User: A methionine sits in a loop at the heart of this site on the target, a DUF1491 domain-containing protein. How does the starting antibody Fv engage it?

Target: MLHELKTEIWVGALIARAQIAGASAYVVKKGDLDVGSVIVKTASLNCPAELLVPSRNMSGDVIFVRFEPNQRLDGSVERSREFAIDQYIQKRIAQDRDLWVVEIEDKHGRNFLIEPVE

Starting design: VH: QVQLQESGAELVRPGASVKLSCKASGYTDTKQTMNWVKQRPGQGLEWIGNIKPENGAANYNQKFKDKATLTVDKSSNTAYIQLSSPTSEDSAVYYCTRATKKNAYWGQGTTLTVSA VL: DIQLTQSPALMSASPGEKVTMTCSASSSLNNVYWYQQKPRSSPKPWIYLSTKLASGVPARFSGSGSGTSYSLTISSMEAEDAATYYCQQNEHRPQTFGGGTKLELK

Predicted structure:
Amino acid sequence: MLHELKTEIWVGALIARAQIAGASAYVVKKGDLDVGSVIVKTASLNCPAELLVPSRNMSGDVIFVRFEPNQRLDGSVERSREFAIDQYIQKRIAQDRDLWVVEIEDKHGRNFLIEPVE
Amino acid sequence: QVQLQESGAELVRPGASVKLSCKASGYTDTKQTMNWVKQRPGQGLEWIGNIKPENGAANYNQKFKDKATLTVDKSSNTAYIQLSSPTSEDSAVYYCTRATKKNAYWGQGTTLTVSA
Amino acid sequence: DIQLTQSPALMSASPGEKVTMTCSASSSLNNVYWYQQKPRSSPKPWIYLSTKLASGVPARFSGSGSGTSYSLTISSMEAEDAATYYCQQNEHRPQTFGGGTKLELK
């Protein structure tokens, strides 16, 4: 579990923070209500797509890490990056029934996480 | 800027409980978990457990759950590890460590020697 | 518990040589962390999140890997790089460290 909070509540708080700031946020895939892991995709017309994956720092505190596709970014970078992110998401959905996927669309590319993003 | 100052070396008899301290100074992030790590001479590193300074919630490596007790004093920014019923197997260097966003800080280590 | 197996346990390299050491995990991980330790000193953070250099770490160091296989590479060995290197995982409790790779100057 990312926090001491149940996952459903944590996701609800994230979506609320995004909506208060005027962003669009929704659950793409619902997972286990209590202990499901959550990955967060950000996308907008003006910012490259990103995927934020939960991890832990050297102290074991919860952080999020930017997913880096295993490819060099040349030419049509934006399309290639978002496609790689979406492929990874589908793979994770197929592998983990407890996974949550949240998508946030913000004109400034914000993710609205309160945990550190590294 | 951030420093972890551990208490000085200890020499104790078997069975005599001992309490080691780790004081954080220069700290700008009050939420980060303090970890304790054991290193016996010439050997690797073992995670003992960690404790959240904010609420005192501790998690233990099951190997150490009957040996170590972790506590914090928020007012002094000091974390403690108490070792119960020490034996020669507890002779080691004990480190406290805490991360920031991009780094981790380690205390200088406290050498504990348990003698007959 | 997640077992981290570091290989080799002991190695030597001459100045200028490329050095690679590995850390294998008993289960898939998202990231590992690396520490450098010299005698009579505490471990120092060296590589975080598998690939990112900690503050003050020379650019000749790099980290790579994913899943169950991770590595630390020194592109060109220097005398000051002689140390013991540990990998760590903290995704699964208990947090665990590898047994270490002792790198000596040849």
């Amino acid at each position: 579990m990312l926090h001491e909070l149940k996952t459903e509540i944590w996701v609800g708080a994230l979506i609320a923070r995004a909506q208060i700031a005027g962003a669009s946020a929704y659950v793409v895939k619902k997972g286990d209500l209590d202990v499901g892991s959550v990955i967060v995709k950000t996308a907008s017309l003006n910012c490259p797509a990103e995927l934020l994956v939960p991890s832990r720092n050297m102290s074991g505190d919860v952080i999020f890490v930017r997913f880096e596709p295993n490819q060099r970014l040349d030419g049509s970078v934006e399309r290639s990056r978002e496609f790689a992110i979406d492929q990874y998401i589908q793979k994770r959905i197929a592998q983990d029934r407890d996974l949550w996927v949240v998508e946030i669309e913000d004109k400034h590319g914000r993710n609205f996480l309160i945990e550190p993003v590294e | 800027q951030v420093q972890l100052q551990e208490s000085g070396a200890e020499l104790v008899r078997p069975g005599a409980s001992v309490k080691l301290s780790c004081k954080a100074s220069g700290y700008t992030d009050t939420k980060q978990t303090m970890n304790w790590v054991k290193q016996r001479p010439g050997q690797g590193l073992e995670w003992i457990g960690n404790i959240k300074p904010e609420n005192g919630a501790a998690n233990y490596n099951q190997k150490f759950k009957d040996k170590a007790t972790l506590t914090v004093d928020k007012s002094s920014n000091t974390a403690y590890i108490q070792l119960s019923s020490p034996t020669s197997e507890d002779s080691a260097v004990y480190y406290c460590t805490r991360a920031t966003k991009k780094n981790a800080y380690w205390g200088q280590g406290t050498t504990l020697t348990v003698s007959a | 518990d997640i077992q981290l197996t570091q290989s080799p346990a002991l190695m030597s390299a001459s100045p200028g040589e490329k050095v690679t050491m590995t850390c294998s995990a008993s289960s898939s991980l998202n990231n590992v962390y690396w520490y450098q330790q010299k005698p009579r000193s505490s471990p120092k953070p060296w590589i975080y999140l598998s690939t990112k250099l900690a503050s003050g770490v020379p650019a000749r160091f790099s980290g790579s890997g994913s899943g169950t296989s991770y590595s630390l590479t020194i592109s060109s060995m220097e005398a000051e790089d002689a140390a013991t290197y540990y990998c760590q995982q903290n995704e699964h409790r208990p947090q665990t460290f590898g047994g270490g790779t002792k790198l000596e100057l040849k």

Advisor: Numbering sequentially along each chain, that is target Met58. It lies against heavy-chain Ala99 and Ala104 and light-chain Tyr33, Pro45 and Tyr48, while its neighbours hydrogen-bond to the antibody. All structures here are computer models, and all binding effects are predicted from them, not measured.

User: The first round is heavy-chain Ala99→Pro/light-chain Leu49→Met. Ala99, in CDR-H3, touches target Met58 and hydrogen-bonds through its backbone to Ser59; Leu49, in CDR-L2, touches target Val65 and Glu118. Does the variant bind less or more avidly?

Advisor: Less avidly, by prediction, so the start remains the running best. No reliable pose emerges. Proline lacks a backbone NH and may disrupt the Ser59 bond, but either swap could be responsible.

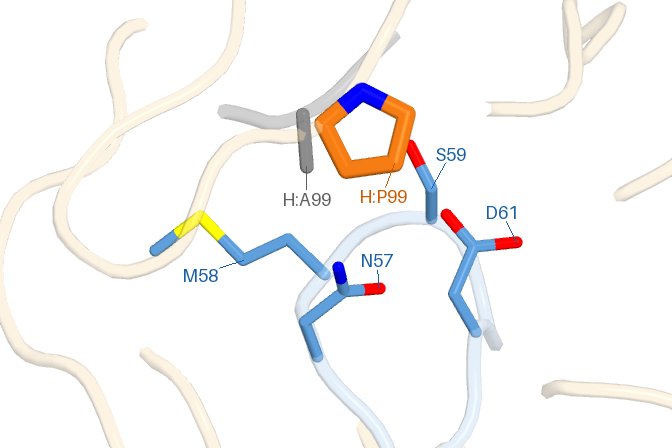
Heavy-chain Ala99→Pro laid onto the earlier pose, with the old side chain gray, the new one orange, and target Asn57, Met58, Ser59 and Asp61 blue. Here and below, any dashes link polar atoms that lie close in one sampled model; the description keeps to bonds found in a majority of the models.

User: Heavy-chain Thr100 has no steady target contact. Light-chain Tyr33, in CDR-L1, bonds to the target's Arg56 backbone and rests against Asn57 and Met58. Does binding survive heavy-chain Thr100→Val/light-chain Tyr33→Ala intact?

Advisor: No, it is predicted to weaken, and the pose is uncertain. Losing the tyrosine's ring and hydroxyl is the likelier cause, though the swaps are not separated.

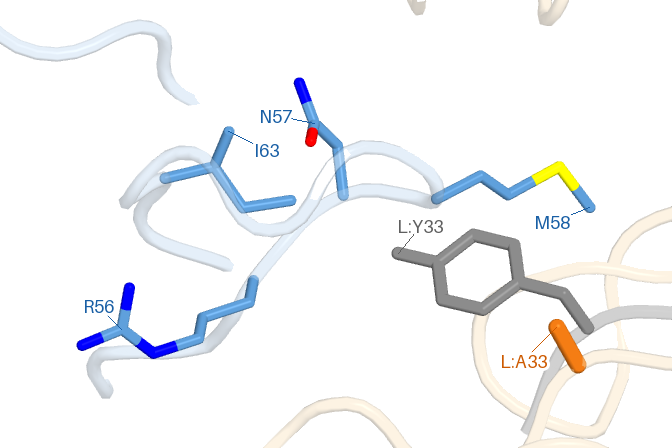
Light-chain Tyr33→Ala beside target Arg56, Asn57, Met58 and Ile63.

User: Heavy-chain Asn35, in CDR-H1, touches target Ser59 and bonds to its backbone. What is the expected outcome of heavy-chain Asn35→Ser/light-chain Tyr33→Glu, which also removes that ring from beside target Met58?

Advisor: Probably diminished binding, with no dependable pose. Serine may be too short to reach Ser59, and glutamate may be a poor neighbour for methionine; either or both could matter.

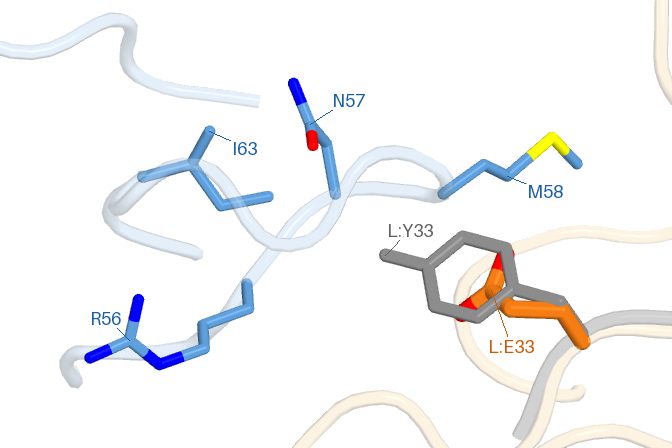
Light-chain Tyr33→Glu laid onto the earlier pose, near target Arg56, Asn57 and Met58.

User: Next is heavy-chain Ala99→Gly/light-chain Leu29→Phe. Ala99 lies against target Met58 and Ser59, while Leu29, in CDR-L1, makes no lasting contact. How would you characterise the impact on the bound state?

Advisor: The modelled bound state is stabilised, and both swaps enter the running best. Gly99 keeps the backbone bond to Ser59, Phe29 has no steady contact, and light-chain Glu91 gains a hydrogen bond to target Ser55. Removing the methyl may let the target loop settle, or Phe29 may adjust CDR-L1, so neither earns sole credit.

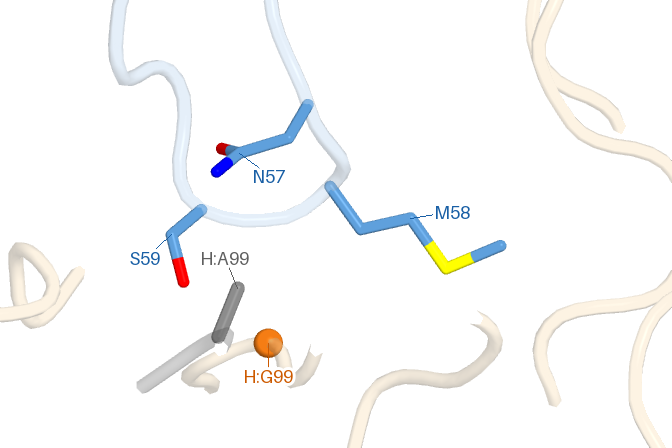
Heavy-chain Ala99→Gly beside target Asn57, Met58 and Ser59.

User: Light-chain Leu49 now rests on target Val65. Tighter or looser binding after Leu49→Asp?

Advisor: Looser, in the prediction. Asp49 only grazes target Ser55. Contacts shift elsewhere: heavy-chain Lys101 reaches target Ile63 and Val65, while light-chain Asn31 loses its bond to Ser55. A carboxylate probably suits the nonpolar valine less well than leucine does.

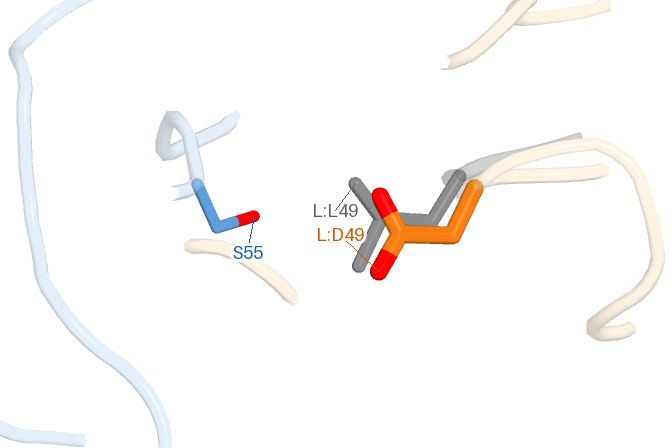
Light-chain Leu49→Asp near target Ser55, with the old binder laid onto the new pose.

User: Heavy-chain Gln32, in CDR-H1, hydrogen-bonds to target Ser59, and light-chain framework Tyr48 touches target Met58. Does heavy-chain Gln32→Ala/light-chain Tyr48→Phe hurt binding?

Advisor: No, predicted binding is essentially unchanged, and the swaps are not kept. Ala32 just brushes target Ser59 and Asp61, while Phe48 still meets Met58, joined by light-chain Tyr35. The glutamine's bond and the tyrosine's hydroxyl both seem dispensable.

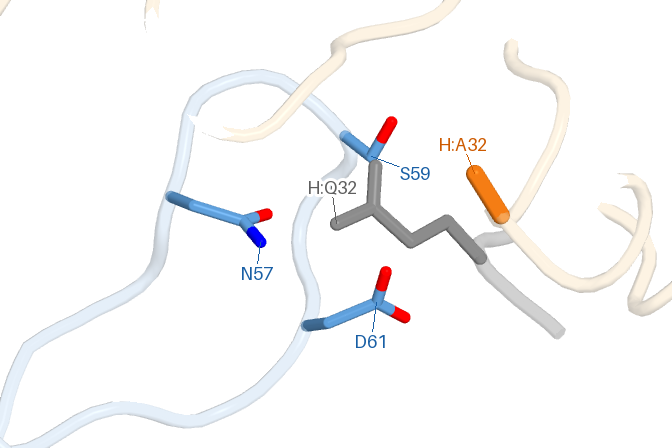
Heavy-chain Gln32→Ala beside target Asn57, Ser59 and Asp61.

User: Light-chain Asn90, in CDR-L3, lies against target Arg56 and hydrogen-bonds to it and to the Asn57 backbone. Does the Asn90→Glu variant bind less or more avidly than the running best?

Advisor: Far less avidly, by prediction. The complex cannot be placed with confidence. A longer, charged side chain plausibly fits badly so close to the target's backbone.

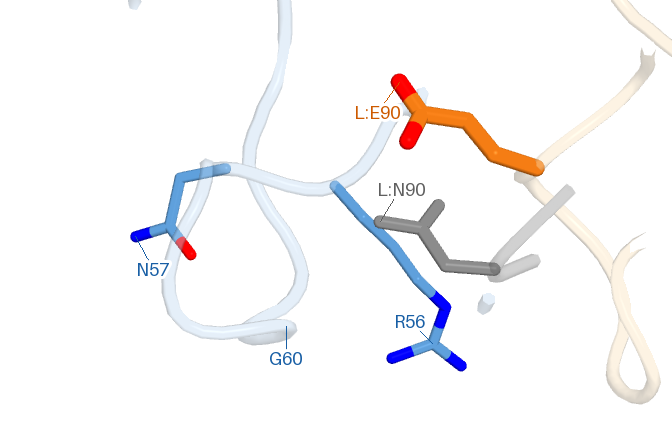
Light-chain Asn90→Glu beside target Arg56, Asn57 and Gly60.

User: Heavy-chain Gly99 bonds through its backbone to target Ser59. Does binding survive Gly99→Ser intact?

Advisor: No, computed binding weakens. There is no trustworthy pose to inspect, but even a small side chain may crowd the target loop or restrict the backbone of CDR-H3.

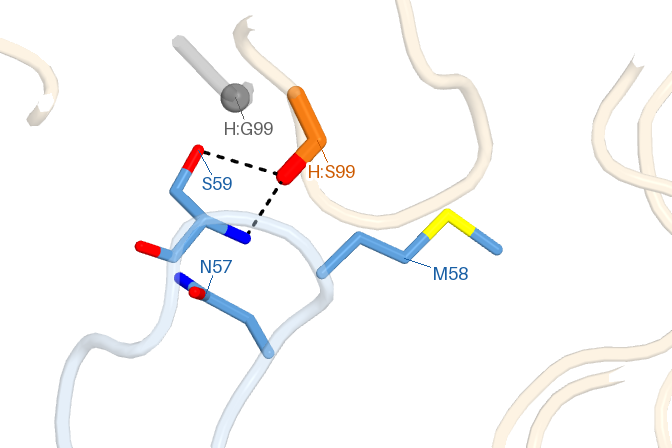
Heavy-chain Gly99→Ser beside target Asn57, Met58 and Ser59.

User: Light-chain Asn31, in CDR-L1, hydrogen-bonds to target Ser55. What is the expected outcome of Asn31→Phe?

Advisor: Probably improved binding, and Phe31 joins the running best. Its ring spreads across target Val53, Ser55 and Val65. Covering those valines likely outweighs losing the hydrogen bond and the contact between light-chain Tyr33 and target Asn57.

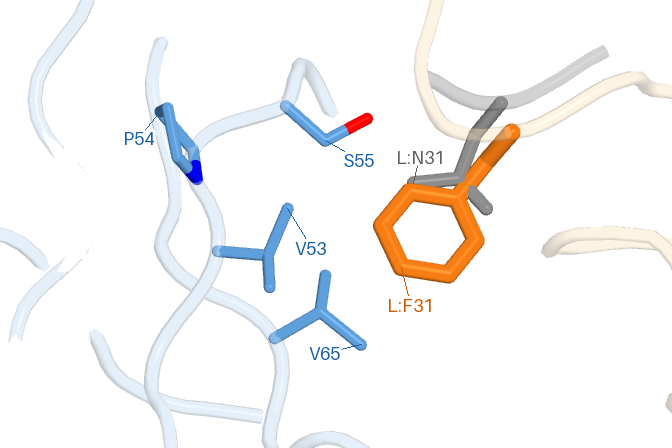
Light-chain Asn31→Phe beside target Val53, Pro54, Ser55 and Val65.

User: Heavy-chain Lys101, in CDR-H3, leans on target Glu118, and light-chain Phe31 covers those valines. How does heavy-chain Lys101→Ser/light-chain Phe31→Asn affect the bound state?

Advisor: Its predicted stability is about the same, so the running best keeps Lys101 and Phe31. Ser101 touches target Asn57 and bonds to Glu118 through backbone and side chain, while Asn31 regains its bond to target Ser55. Since phenylalanine alone is favoured over asparagine, the serine may be making up for its loss.

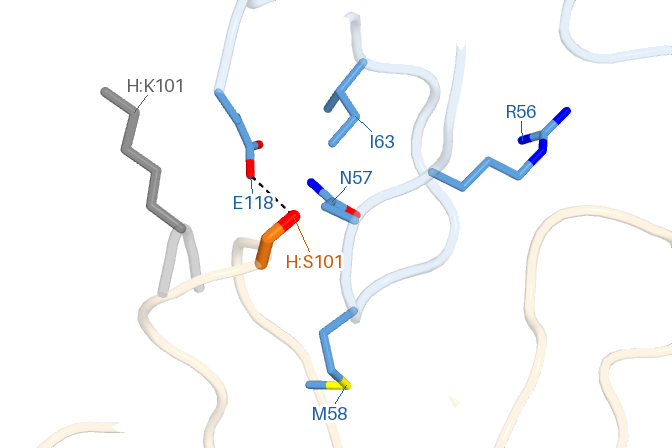
Heavy-chain Lys101→Ser beside target Asn57, Met58 and Glu118.

User: Light-chain Tyr33 still bonds to the target's Arg56 backbone and touches Met58. Tighter or looser after Tyr33→Phe?

Advisor: Looser, as modelled. The ring stays on Met58, but the Arg56 bond disappears, as does the bond from light-chain Glu91 to target Ser55. The hydroxyl appears to matter here, perhaps by holding that target strand in position.

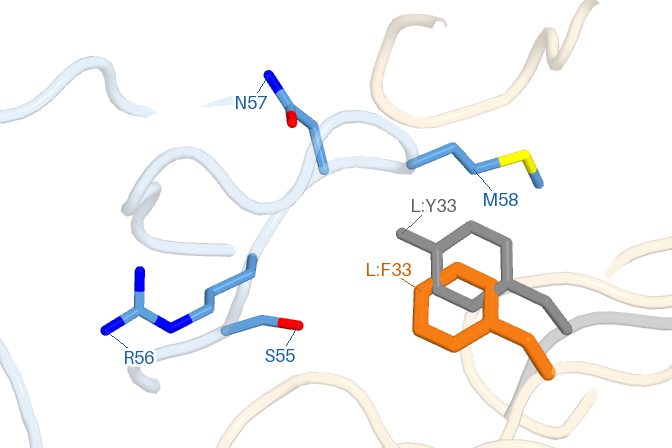
Light-chain Tyr33→Phe beside target Ser55, Arg56, Asn57 and Met58.

User: Light-chain Arg93, in CDR-L3, sits near the like charge of target Arg56. Does Arg93→Leu hurt binding?

Advisor: Yes, it hurts predicted binding. Leu93 finds no stable contact, although heavy-chain Thr100 gains a backbone bond with target Met58. Relieving the repulsion might be expected to help, and the contacts do not explain the result.

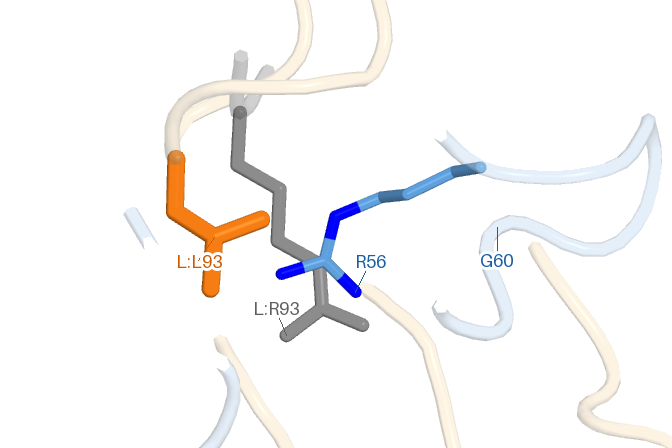
Light-chain Arg93→Leu near target Arg56 and Gly60.

User: Light-chain Glu91, in CDR-L3, touches and hydrogen-bonds to target Ser55. Does the Glu91→Met variant bind less or more avidly?

Advisor: Less avidly, the prediction says. Met91 touches target Leu2 instead, which apparently does not repay the loss of a good hydrogen-bond acceptor at Ser55.

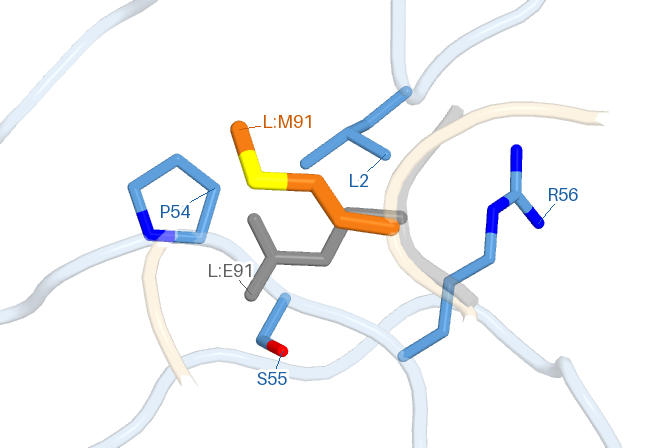
Light-chain Glu91→Met among target Leu2, Pro54, Ser55 and Arg56.

User: Back at heavy-chain Gly99, with its backbone bond to target Ser59, does binding survive Gly99→Val intact?

Advisor: No, it is expected to weaken. Val99 touches target Met58 but loses the Ser59 bond. Despite new light-chain contacts, heavy-chain Thr33 and Asn35 also lose bonds to Ser59, and Thr33 its bond to target Asp61. The branched side chain probably pushes the loop away from CDR-H1.

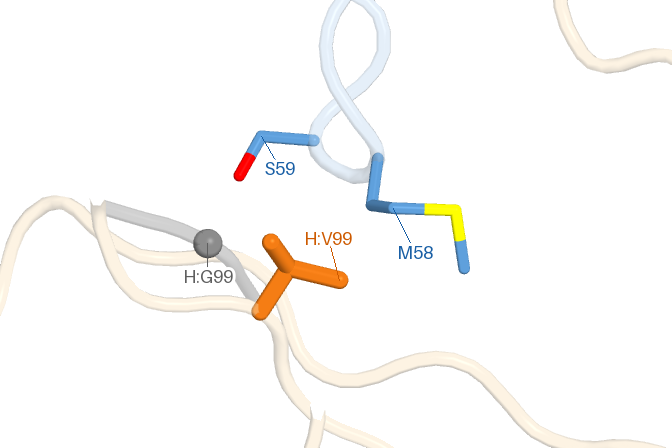
Heavy-chain Gly99→Val beside target Met58 and Ser59.

User: Light-chain Asn90 rests on target Arg56 and bonds to the Asn57 backbone. What is the expected outcome of Asn90→Thr?

Advisor: Probably improved binding, and Thr90 is carried forward. It bonds to the backbones of both Arg56 and Asn57. Heavy-chain Thr33 gains a backbone bond to target Asp61 and light-chain Tyr33 meets Asn57 again, though light-chain Asn30 loses its bond to target Arg92. A compact, neutral side chain with a hydroxyl seems to fit where glutamate does not.

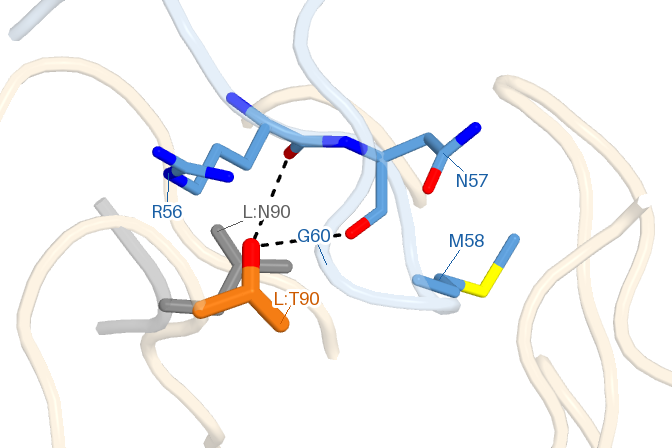
Light-chain Asn90→Thr beside target Arg56, Asn57, Met58 and Gly60.

User: Light-chain Gln95, in CDR-L3, only skims target Met58, Ser59 and Gly60. How would you characterise the impact of Gln95→Arg on the bound state?

Advisor: The modelled bound state is destabilised. Arg95 bonds to the Ser59 backbone and light-chain Asn30 regains target Arg92, but light-chain Thr90 loses its bond to target Asn57, and heavy-chain Thr33 its backbone bond to target Asp61. The bulkier residue may nudge the loop away from better partners.

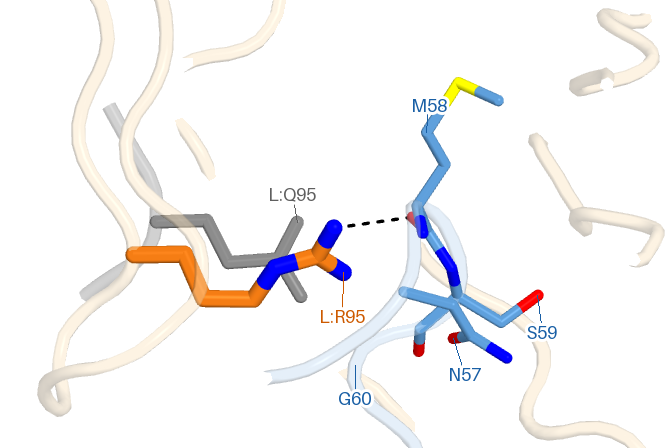
Light-chain Gln95→Arg beside target Asn57, Met58, Ser59 and Gly60.

User: Which design is best overall?

Advisor: The one carrying heavy-chain Ala99→Gly and light-chain Leu29→Phe/Asn31→Phe/Asn90→Thr. It is predicted to bind far better than the start, with a confidently modelled interface.

Final design: VH: QVQLQESGAELVRPGASVKLSCKASGYTDTKQTMNWVKQRPGQGLEWIGNIKPENGAANYNQKFKDKATLTVDKSSNTAYIQLSSPTSEDSAVYYCTRGTKKNAYWGQGTTLTVSA VL: DIQLTQSPALMSASPGEKVTMTCSASSSFNFVYWYQQKPRSSPKPWIYLSTKLASGVPARFSGSGSGTSYSLTISSMEAEDAATYYCQQTEHRPQTFGGGTKLELK

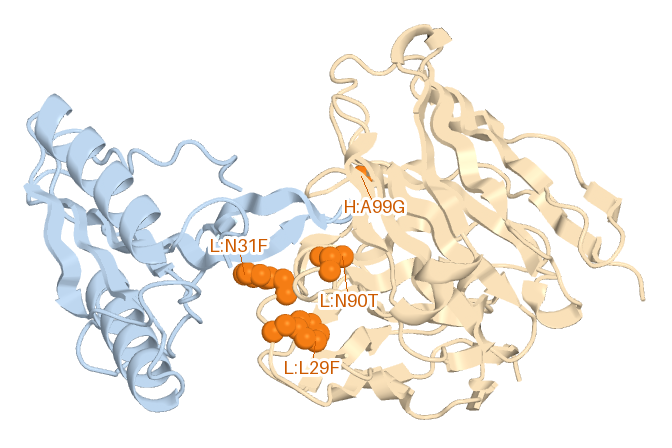
The whole final complex, with the target pale blue, the binder pale orange and side chains that differ from the start as orange spheres.

User: What does this target want from a binder?

Advisor: The predictions favour a close fit around target Arg56 to Asp61, with nonpolar surfaces against Met58 and hydrogen bonds to the surrounding backbone. On the heavy chain, that means glycine at 99, with Thr33 and Asn35 bonding to the target loop. On the light chain, it means tyrosine at 33, hydroxyl included, and a small polar threonine at 90.

Alongside, they favour hydrophobic light-chain Phe31 and Leu49 over the target's Val53 and Val65 patch, and light-chain Glu91 as a partner for target Ser55. The final model also has salt bridges from heavy-chain Lys52 to target Asp61, and from heavy-chain Lys101 and light-chain Lys52 to target Glu118, though no round isolates their value.

They disfavour added bulk at heavy-chain 99, acidic residues at light-chain 49 or 90, arginine at light-chain 95 and, for unclear reasons, leucine at light-chain 93. New contacts tend not to improve predicted binding when they cost hydrogen bonds around the Met58 loop.